The target is a sigma-70 family RNA polymerase sigma factor from Lachnospiraceae.

Target sequence: METRIKKAIRGDADAFAELVMQYKTDMYKVARGILNNQEDVADAISNTILKCYENIGKLEQPKYFKTWMTRILINECNQIIRRYGNQSLLEVFPEIPWQDASMETVEFEELMQALDEKYRVVLVLYYAQGYKIAEIADLLDIPEGTVKTRLARGREMAAKEYGADTKKSEVLPLRKEAM

Starting nanobody, numbered sequentially along the chain: DVQLVESGGGLVQAGGSLRVSCAASGRTSDIDNMGWFRQAPGKEREFVAAISLKGGRTYYADSVKGRFTISRDSAKNTVYLQMNSLKPEDTAVYYCAAFAFPSGLYSLFELYRFYWGQGTQVTVSS

Modelled complex:
């Protein structure tokens, strides 16, 4: 039975457009975990979509689509960071009117603002995207021990943001996990 | 909303060249990318080429690399597809496409859109 991903691999551009719609929130969370401003997030996601259109016919197994796309997205984010050199970007994010934003969105943005980039991205990949530590290590090109340390530090820092007695292992995204 | 108008299709002999264009109008400030897709009779619509409107990076399907060139005129909100060394397999309706991934958190609220033109016929005779 042909899935939407199999159709996209065979060149069906409309099937791929549906996948983009399915994964748009996941792409946003990963990109926002790495990048500090809205224009860079949009740029990374837009270029990822075009890179995927260019290369999806080379994806050998449909089950790897999410990881494959996420790797392209992380690479696009890293290219943007390299344009700024090795220094951290200023944390400048447009104020979002409260009446126009969901509570999940506001809670996610507050957590991203509270954490350094290296802790944010591992928390997002682990808790929001469900990757195993080994997969995160491969995606980020860092040792597994570094992933473990950053998860531990990230959970500790998240706990400080929401109070010492709160279990922060489920912070990202709390509303998604509570569903 | 965004309107896309293609022009420049036609009949050409194999080995020949053709240039198609797409003019965008309306709320063009929301567009991140423009490109070309094609649909041959009995086949699914497939990707051909795209250009990022920020930065100008270009992307091509393997079947057209080296033969087709996408470019833009930002002053006219227009993209072009120069098609060289045309083959009968390139015969299709060519659709201009634009898509926006609206910046920030508004993408979570259905502002993301794919826009399609009406298509222009390209026929390559053998």
């Amino acid at each position: 039975m042909e899935t939407r991903i199999k159709k996209a691999i065979r060149g069906d551009a409309d099937a791929f457009a549906e996948l983009v719609m399915q994964y748009k929130t996941d792409m946003y969370k990963v990109a926002r975990g790495i990048l500090n401003n809205q224009e860079d997030v949009a740029d990374a996601i837009s270029n990822t979509i075009l890179k995927c259109y260019e290369n999806i016919g080379k994806l050998e197994q449909p089950k790897y689509f999410k990881t494959w796309m996420t790797r392209i997205l992380i690479n696009e984010c890293n290219q943007i960071i390299r344009r700024y050199g090795n220094q951290s970007l200023l944390e400048v994010f447009p104020e979002i009117p409260w009446q126009d934003a969901s509570m999940e969105t506001v809670e996610f943005e507050e957590l991203m603002q509270a954490l350094d980039e290296k802790y944010r991205v591992v928390l997002v990949l682990y808790y929001a995207q469900g990757y195993k530590i080994a997969e995160i290590a491969d995606l980020l090109d860092i040792p597994e021990g570094t992933v473990k340390t950053r998860l531990a530090r990230g959970r500790e820092m998240a706990a400080k943001e929401y109070g010492a007695d709160t279990k922060k292992s489920e912070v990202l995204p709390l509303r998604k996990e509570a569903m | 909303d965004v309107q896309l108008v293609e022009s420049g299709g036609g009949l050409v002999q194999a080995g020949g060249s053709l240039r198609v264009s797409c003019a965008a109008s309306g709320r063009t400030s929301d567009i991140d990318n423009m490109g070309w897709f094609r649909q041959a009779p009995g086949k699914e619509r497939e990707f051909v080429a795209a250009i990022s409107l920020k930065g100008g990076r270009t992307y091509y399907a393997d079947s057209v690399k080296g033969r087709f060139t996408i470019s833009r005129d930002s002053a006219k909100n227009t993209v072009y597809l120069q098609m060289n060394s045309l083959k009968p397999e390139d015969t299709a309706v060519y659709y201009c496409a634009a898509f926006a991934f609206p910046s920030g958190l508004y993408s979570l609220f259905e502002l993301y859109r794919f826009y399609w033109g009406q298509g222009t016929q390209v026929t390559v005779s053998s």

All structures and binding changes described here were computed, not measured.

## Step 1: R57Y, Y59V, Y106V

In the binder's CDR2, Arg57 formed a salt bridge with target Glu76, while Tyr59 hydrogen-bonded to target Asn47 and lay against Leu50, Lys51 and Glu54. In CDR3, Tyr106 only grazed target Pro97 and Asp100.

Replacing all three was likely a major setback. The variant could not be placed reliably on the target. Losing the CDR2 contacts was a plausible cause, though no single replacement could be blamed. The starting design remained the parent.

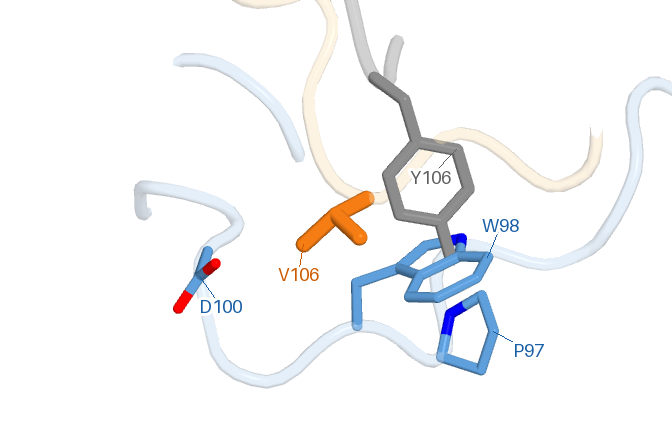
Y106V near target Pro97, Trp98 and Asp100, with the old side chain gray, the new one orange and target residues blue. Throughout, dashed lines are the polar contacts of just the one model drawn; some don't hold up in repeat predictions, and the text doesn't count them.

## Step 2: F99Y

Phe99 in the binder's CDR3 rested against target Ile49, Leu50 and Tyr53. Computationally, the binder carrying F99Y bound far less favorably than the parent and was dropped. No dependable complex emerged, but tyrosine adds only a hydroxyl, so this hydrophobic patch probably lacked either room or a partner for it.

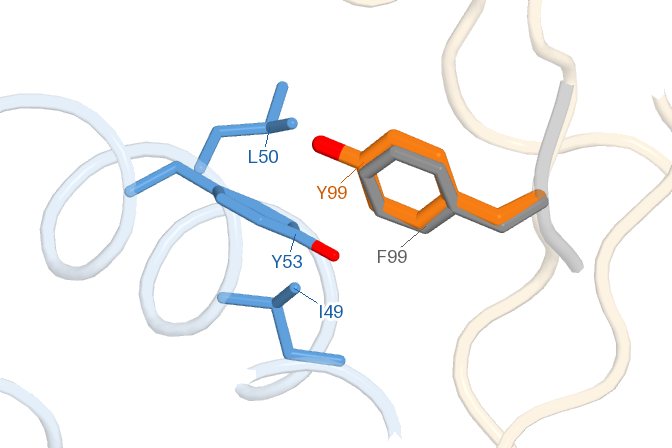
F99Y overlaid on the parent's pose, beside target Ile49, Leu50 and Tyr53.

## Step 3: F101Y

Nearby, binder Phe101 contacted target Ile45. With F101Y, the modelled binder appeared to hold the target much less tightly, so the parent stayed. The new contacts were uncertain, but here too the cost may have come from burying a polar group against a nonpolar surface.

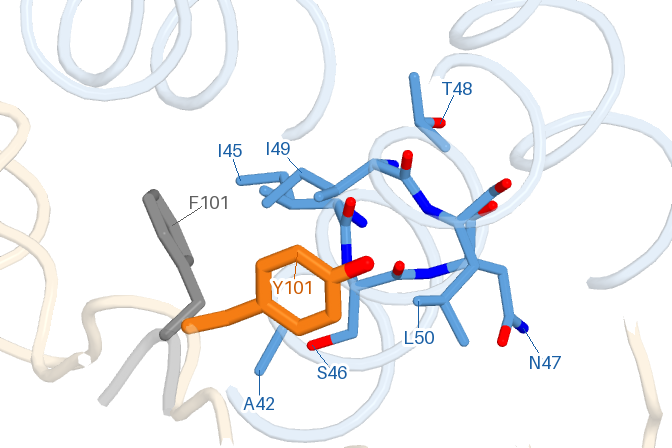
F101Y overlaid on the parent's pose, with target Ala42 and Ile45 through Leu50.

## Step 4: Y59H, F99Y, F101Y

This step combined both Phe-to-Tyr replacements, facing target Ile45, Ile49, Leu50 and Tyr53, with histidine in place of binder Tyr59, the hydrogen-bond partner of target Asn47. Predicted affinity fell steeply, and the parent was kept. The binding mode was unresolved, and Y59H evidently did not rescue two replacements that were each unfavorable alone.

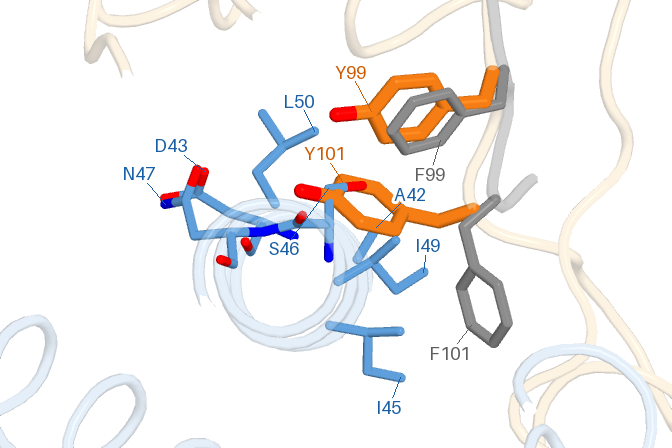
F99Y and F101Y on the parent's pose, near target Ala42, Ile45, Ser46, Ile49 and Leu50.

## Step 5: S52K, Y59L, Y106H

Binder Ser52 and Tyr59 both hydrogen-bonded to target Asn47, while binder Tyr106 brushed target Pro97 and Asp100. According to the prediction, these replacements made the binder much worse at holding the target, and they were discarded. No trustworthy structure resulted. Leucine cannot supply tyrosine's hydrogen bond and lysine is much longer than serine, so disruption around Asn47 was one possible explanation.

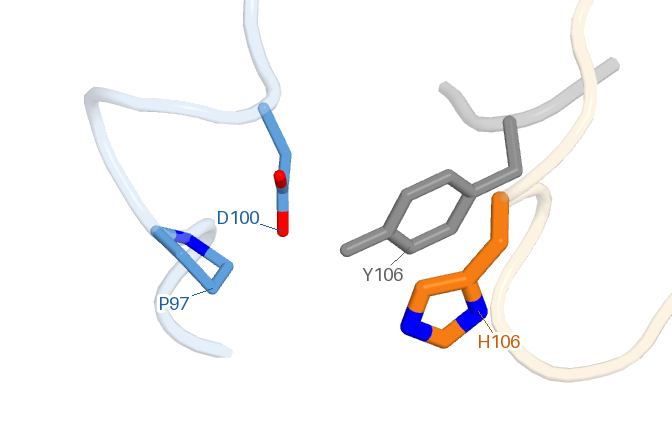
Y106H overlaid on the parent's pose, beside target Pro97 and Asp100.

## Step 6: S107K

Ser107 in the binder's CDR3 had no consistent contact with the target. S107K was predicted to be a large setback and was not kept. The variant had no clear placement, and the contacts did not explain why.

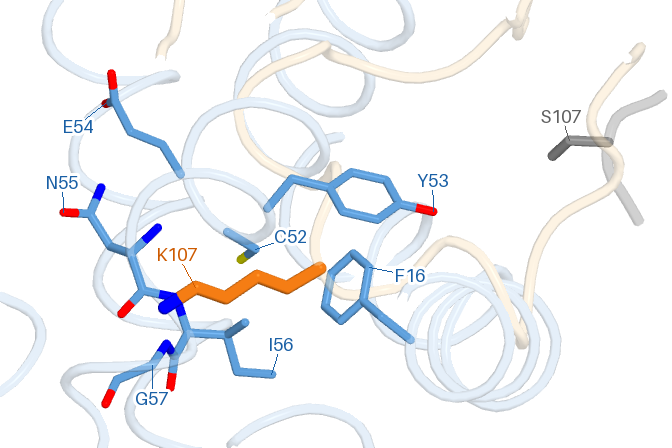
S107K on the parent's pose, with target Phe16 and Cys52 through Gly57.

## Step 7: L108A

The next binder residue, Leu108, also lacked a steady partner on the target. Computationally, the binder carrying L108A bound more favorably than the parent. Ala108 made only glancing contact with target Tyr28, hardly enough to explain the gain, so perhaps the smaller side chain let CDR3 settle more comfortably. This variant became the parent.

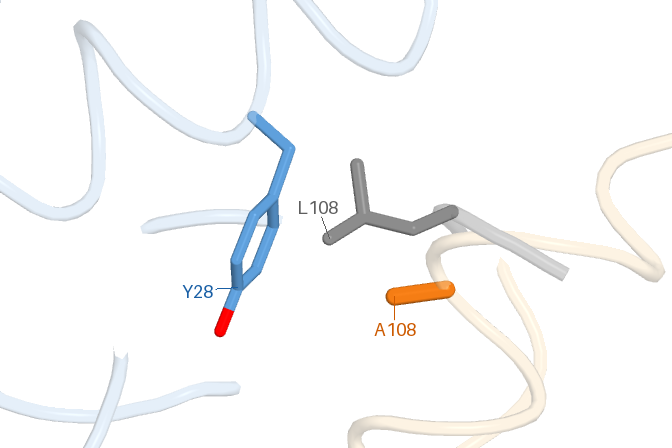
L108A beside target Tyr28, with the old binder overlaid on the new pose.

## Step 8: N33Y, R57W, A108E

Asn33 in the binder's CDR1 lay against target Leu50. Binder Arg57 paired with target Glu76 but also sat near the like-charged Lys51, and binder Ala108 skimmed target Tyr28.

With these replacements, the modelled binder appeared to bind far less tightly, and the parent stood. Its geometry was unreliable, leaving several suspects: two bulky rings, a lost salt bridge and a new charge where a small residue had helped.

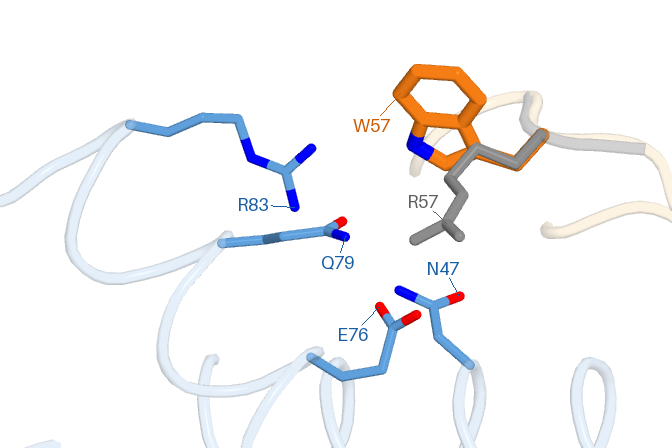
R57W on the parent's pose, among target Asn47, Glu76, Gln79 and Arg83.

## Step 9: F114N

Phe114, late in the binder's CDR3, nestled against target Ala17, Val20, Met21 and Tyr53. When F114N was made, computed affinity dropped sharply, and the variant was set aside. Although no convincing complex formed, a small polar amide would presumably cover this hydrophobic surface poorly.

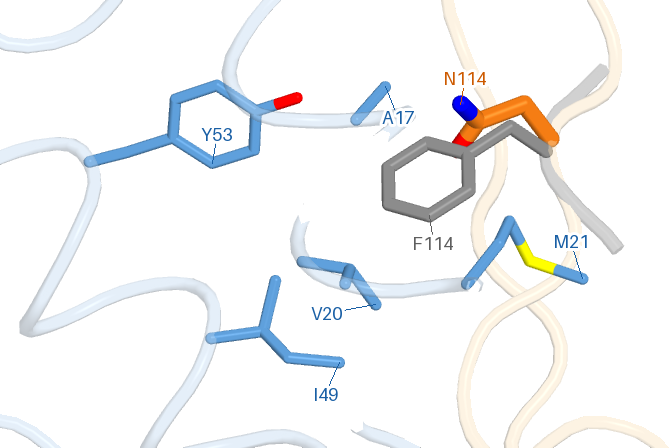
F114N on the parent's pose, facing target Ala17, Val20, Met21, Ile49 and Tyr53.

## Step 10: D32L, S52Q, L105P

In the current parent, binder Asp32 rested on target Ser46, and binder Ser52 only lightly touched target Asp43, Asn47 and Leu50. Binder Leu105 contacted target Ile96 and made a backbone hydrogen bond to Gln38.

According to the prediction, the replacements made the binder better at holding the target. Leu32 covered target Ala42 and Ser46, Gln52 hydrogen-bonded to Ser46 and lay against Asn47, and Pro105 met target Pro97. Glutamine's longer reach, leucine's nonpolar surface and proline's stiffening of the loop could each have contributed. All three joined L108A in the new parent.

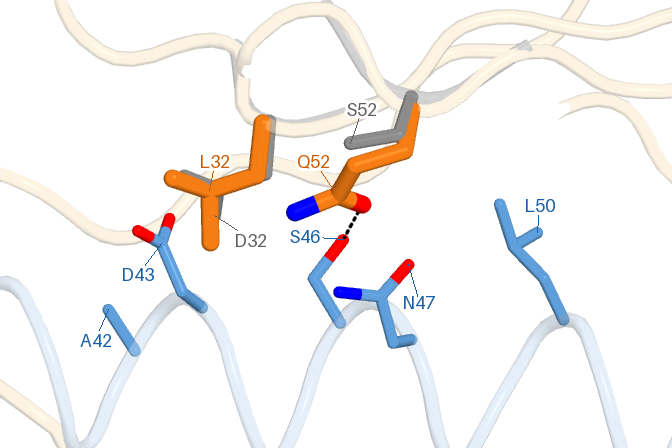
S52Q and D32L beside target Ala42, Asp43, Ser46, Asn47 and Leu50.

## Step 11: N33I, I51Y, Q52L

Binder Asn33 and Gln52 now both hydrogen-bonded to target Ser46, and they touched Leu50 and Asn47 respectively. Binder Ile51 just reached target Leu50.

This set was likely a severe setback, so the parent was retained. The prediction gave no settled arrangement, but neither isoleucine nor leucine can make those side-chain hydrogen bonds. The larger ring at position 51 may also have disturbed CDR2.

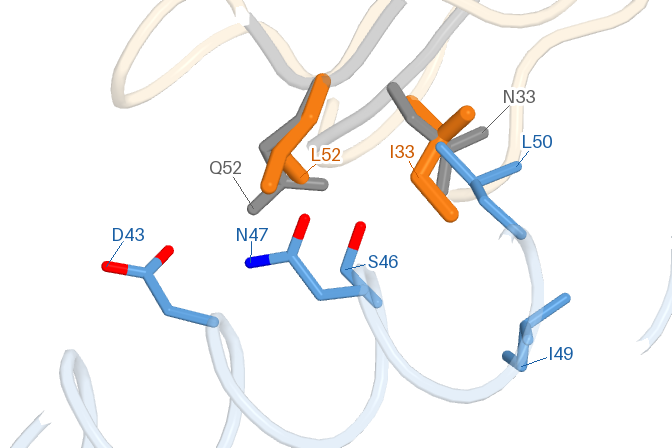
N33I and Q52L on the parent's pose, near target Asp43, Ser46, Asn47, Ile49 and Leu50.

## Step 12: N33D, Y112D, F114V

Binder Asn33 engaged target Ser46 and Leu50. Binder Tyr112 leaned on target Lys24 and Ile45, and binder Phe114 on target Ala17, Val20 and Met21.

Computationally, this variant bound far less favorably than the parent and was rejected. Asp33 kept the old contacts, but Asp112 only grazed Met21 and Val114 had no lasting contact. The binder shifted, losing the salt bridge from its Arg45 to target Asp14 and the contacts of its Gln52 with Ser46 and Asn47. That pattern suggested lost hydrophobic packing at 112 and 114, although the charge at 33 could not be cleared.

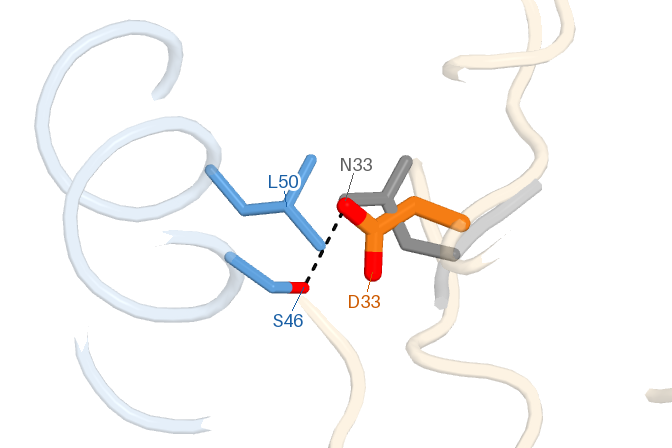
N33D beside target Ser46 and Leu50.

## Step 13: Y106M, F109T, Y112V

Three aromatic residues in the binder's CDR3 were replaced. In this parent, Tyr106 lay against target Phe93 and Pro94, Phe109 against target Thr25, and Tyr112 against target Lys24 and Ile45.

With these replacements, the modelled binder appeared to bind more tightly. Met106 fitted among target Tyr28, Gln38, Ile96 and Trp98, and its backbone hydrogen-bonded to those of Pro97 and Gln99. Thr109 made a backbone hydrogen bond to target Lys24, and Val112 touched Met21 and Lys24. Binder Pro102 and Gly104 also gained backbone hydrogen bonds to target Gln38, and binder Phe99 reached target Ser46.

Slimmer side chains probably let the loop lie closer to the target, though their individual shares were unknown. All three were carried forward.

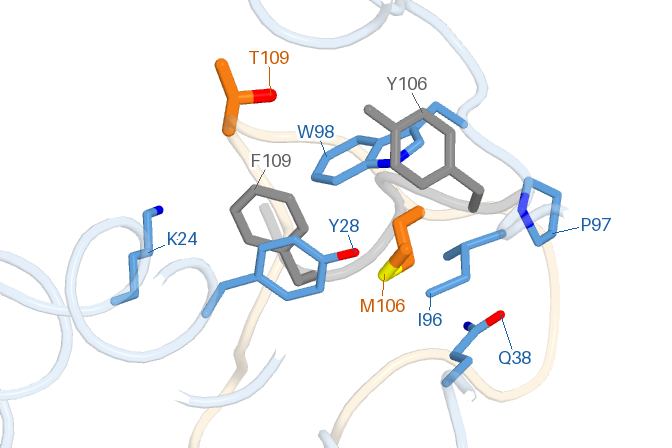
Y106M and F109T near target Lys24, Tyr28, Gln38 and Ile96 through Trp98, with the old binder overlaid on the new pose.

## Step 14: N33E, P105L, F114I

Binder Asn33 still met target Ser46 and Leu50, and binder Pro105 sat against target Pro97 and Gln99. Binder Phe114 covered target Ala17, Val20, Met21 and Ile49.

Once these replacements were made, predicted affinity plunged, and the parent stayed. No reliable contacts could be read. A charge beside Leu50, a more flexible loop and the missing aromatic ring were all possible causes.

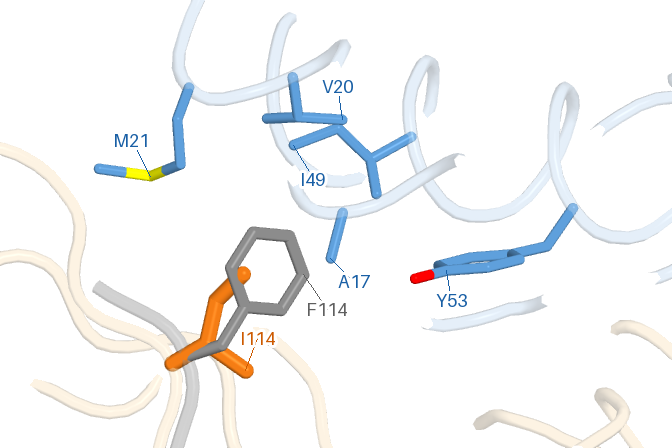
F114I on the parent's pose, facing target Ala17, Val20, Met21, Ile49 and Tyr53.

## Step 15: M106G, S107G, F114E

Binder Met106 bridged target Tyr28, Gln38 and the loop around Trp98, which binder Ser107 touched only faintly. Binder Phe114 occupied the patch around target Val20.

According to the prediction, these replacements made the binder worse at holding the target, and they were dropped. Neither glycine kept a steady contact, and Glu114 scarcely reached target Ala17. Binder Gln52 and Pro102 lost hydrogen bonds to target Asp43 and Gln38 respectively. A new salt bridge from binder Lys54 to Asp43 apparently could not offset the removal of two hydrophobic anchors.

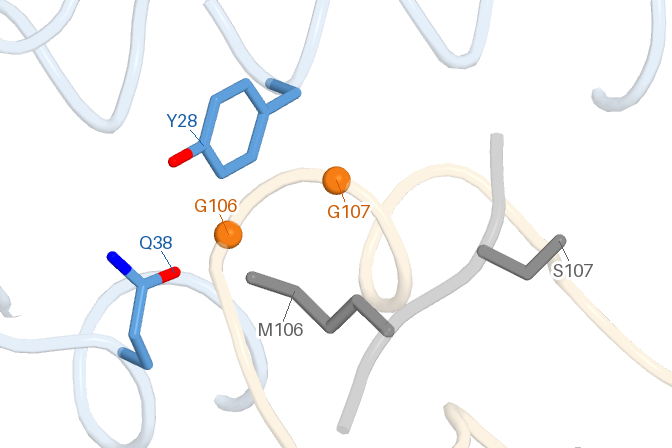
M106G and S107G near target Tyr28 and Gln38, with the old binder overlaid on the new pose.

## Step 16: S103R

Ser103 in the binder's CDR3 made marginal contact with target Gln38. In the prediction, S103R was likely a wash. Arg103 formed a salt bridge with target Glu39, but binder Lys54 lost its own bridge to that residue. One ion pair seemed simply to replace another, and the parent was kept.

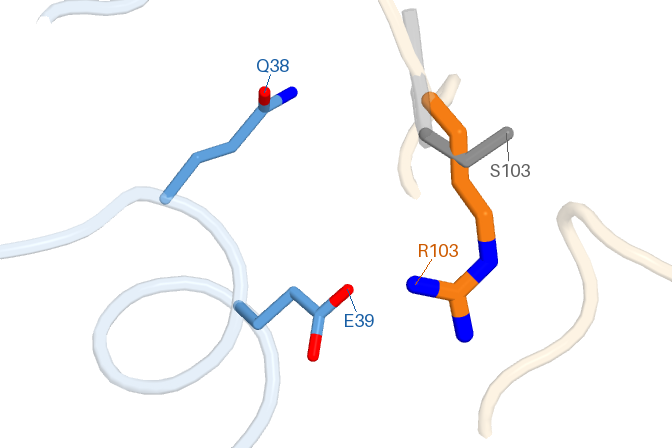
S103R beside target Gln38 and Glu39.

## The final design and what the target favored

The best design came from step 13 and carried D32L, S52Q, L105P, Y106M, L108A, F109T and Y112V. It was predicted to bind far better than the start, with a confidently modelled interface.

Final sequence: DVQLVESGGGLVQAGGSLRVSCAASGRTSDILNMGWFRQAPGKEREFVAAIQLKGGRTYYADSVKGRFTISRDSAKNTVYLQMNSLKPEDTAVYYCAAFAFPSGPMSATELVRFYWGQGTQVTVSS

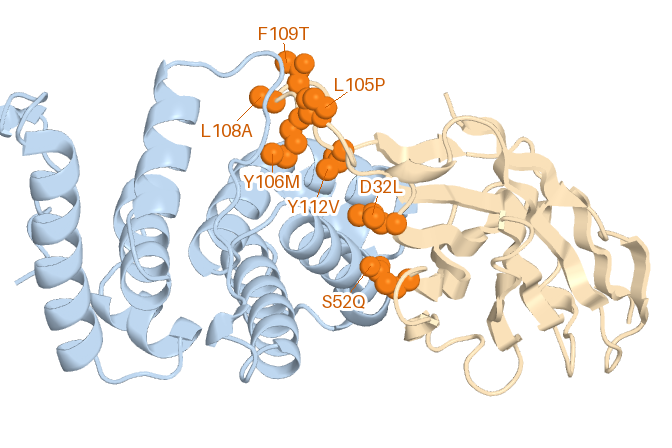
The final complex, with the target pale blue, the binder pale orange and side chains that differ from the start as orange spheres.

The predictions favored phenylalanine at binder positions 99, 101 and 114, against the target's hydrophobic helical surfaces. Single replacements supported each of these. Combined replacements gave weaker support for neutral amides at 33 and 52 to hydrogen-bond with target Ser46, Leu32 beside target Ala42, and Arg57 and Tyr59 facing target Glu76 and Asn47. The binder's framework also contributed contacts through Phe37, Arg45, Phe47 and Tyr60, which were never varied.

In the middle of CDR3, the predictions preferred a compact fit: proline at 105, methionine at 106, and smaller residues at 108, 109 and 112, with backbone hydrogen bonds to the target. They disfavored hydroxyls on the rings at 99 and 101, lysine at 107, and every variant that gave up Asn33, Tyr59 or Phe114. A second positive side chain near target Glu39 brought no predicted gain.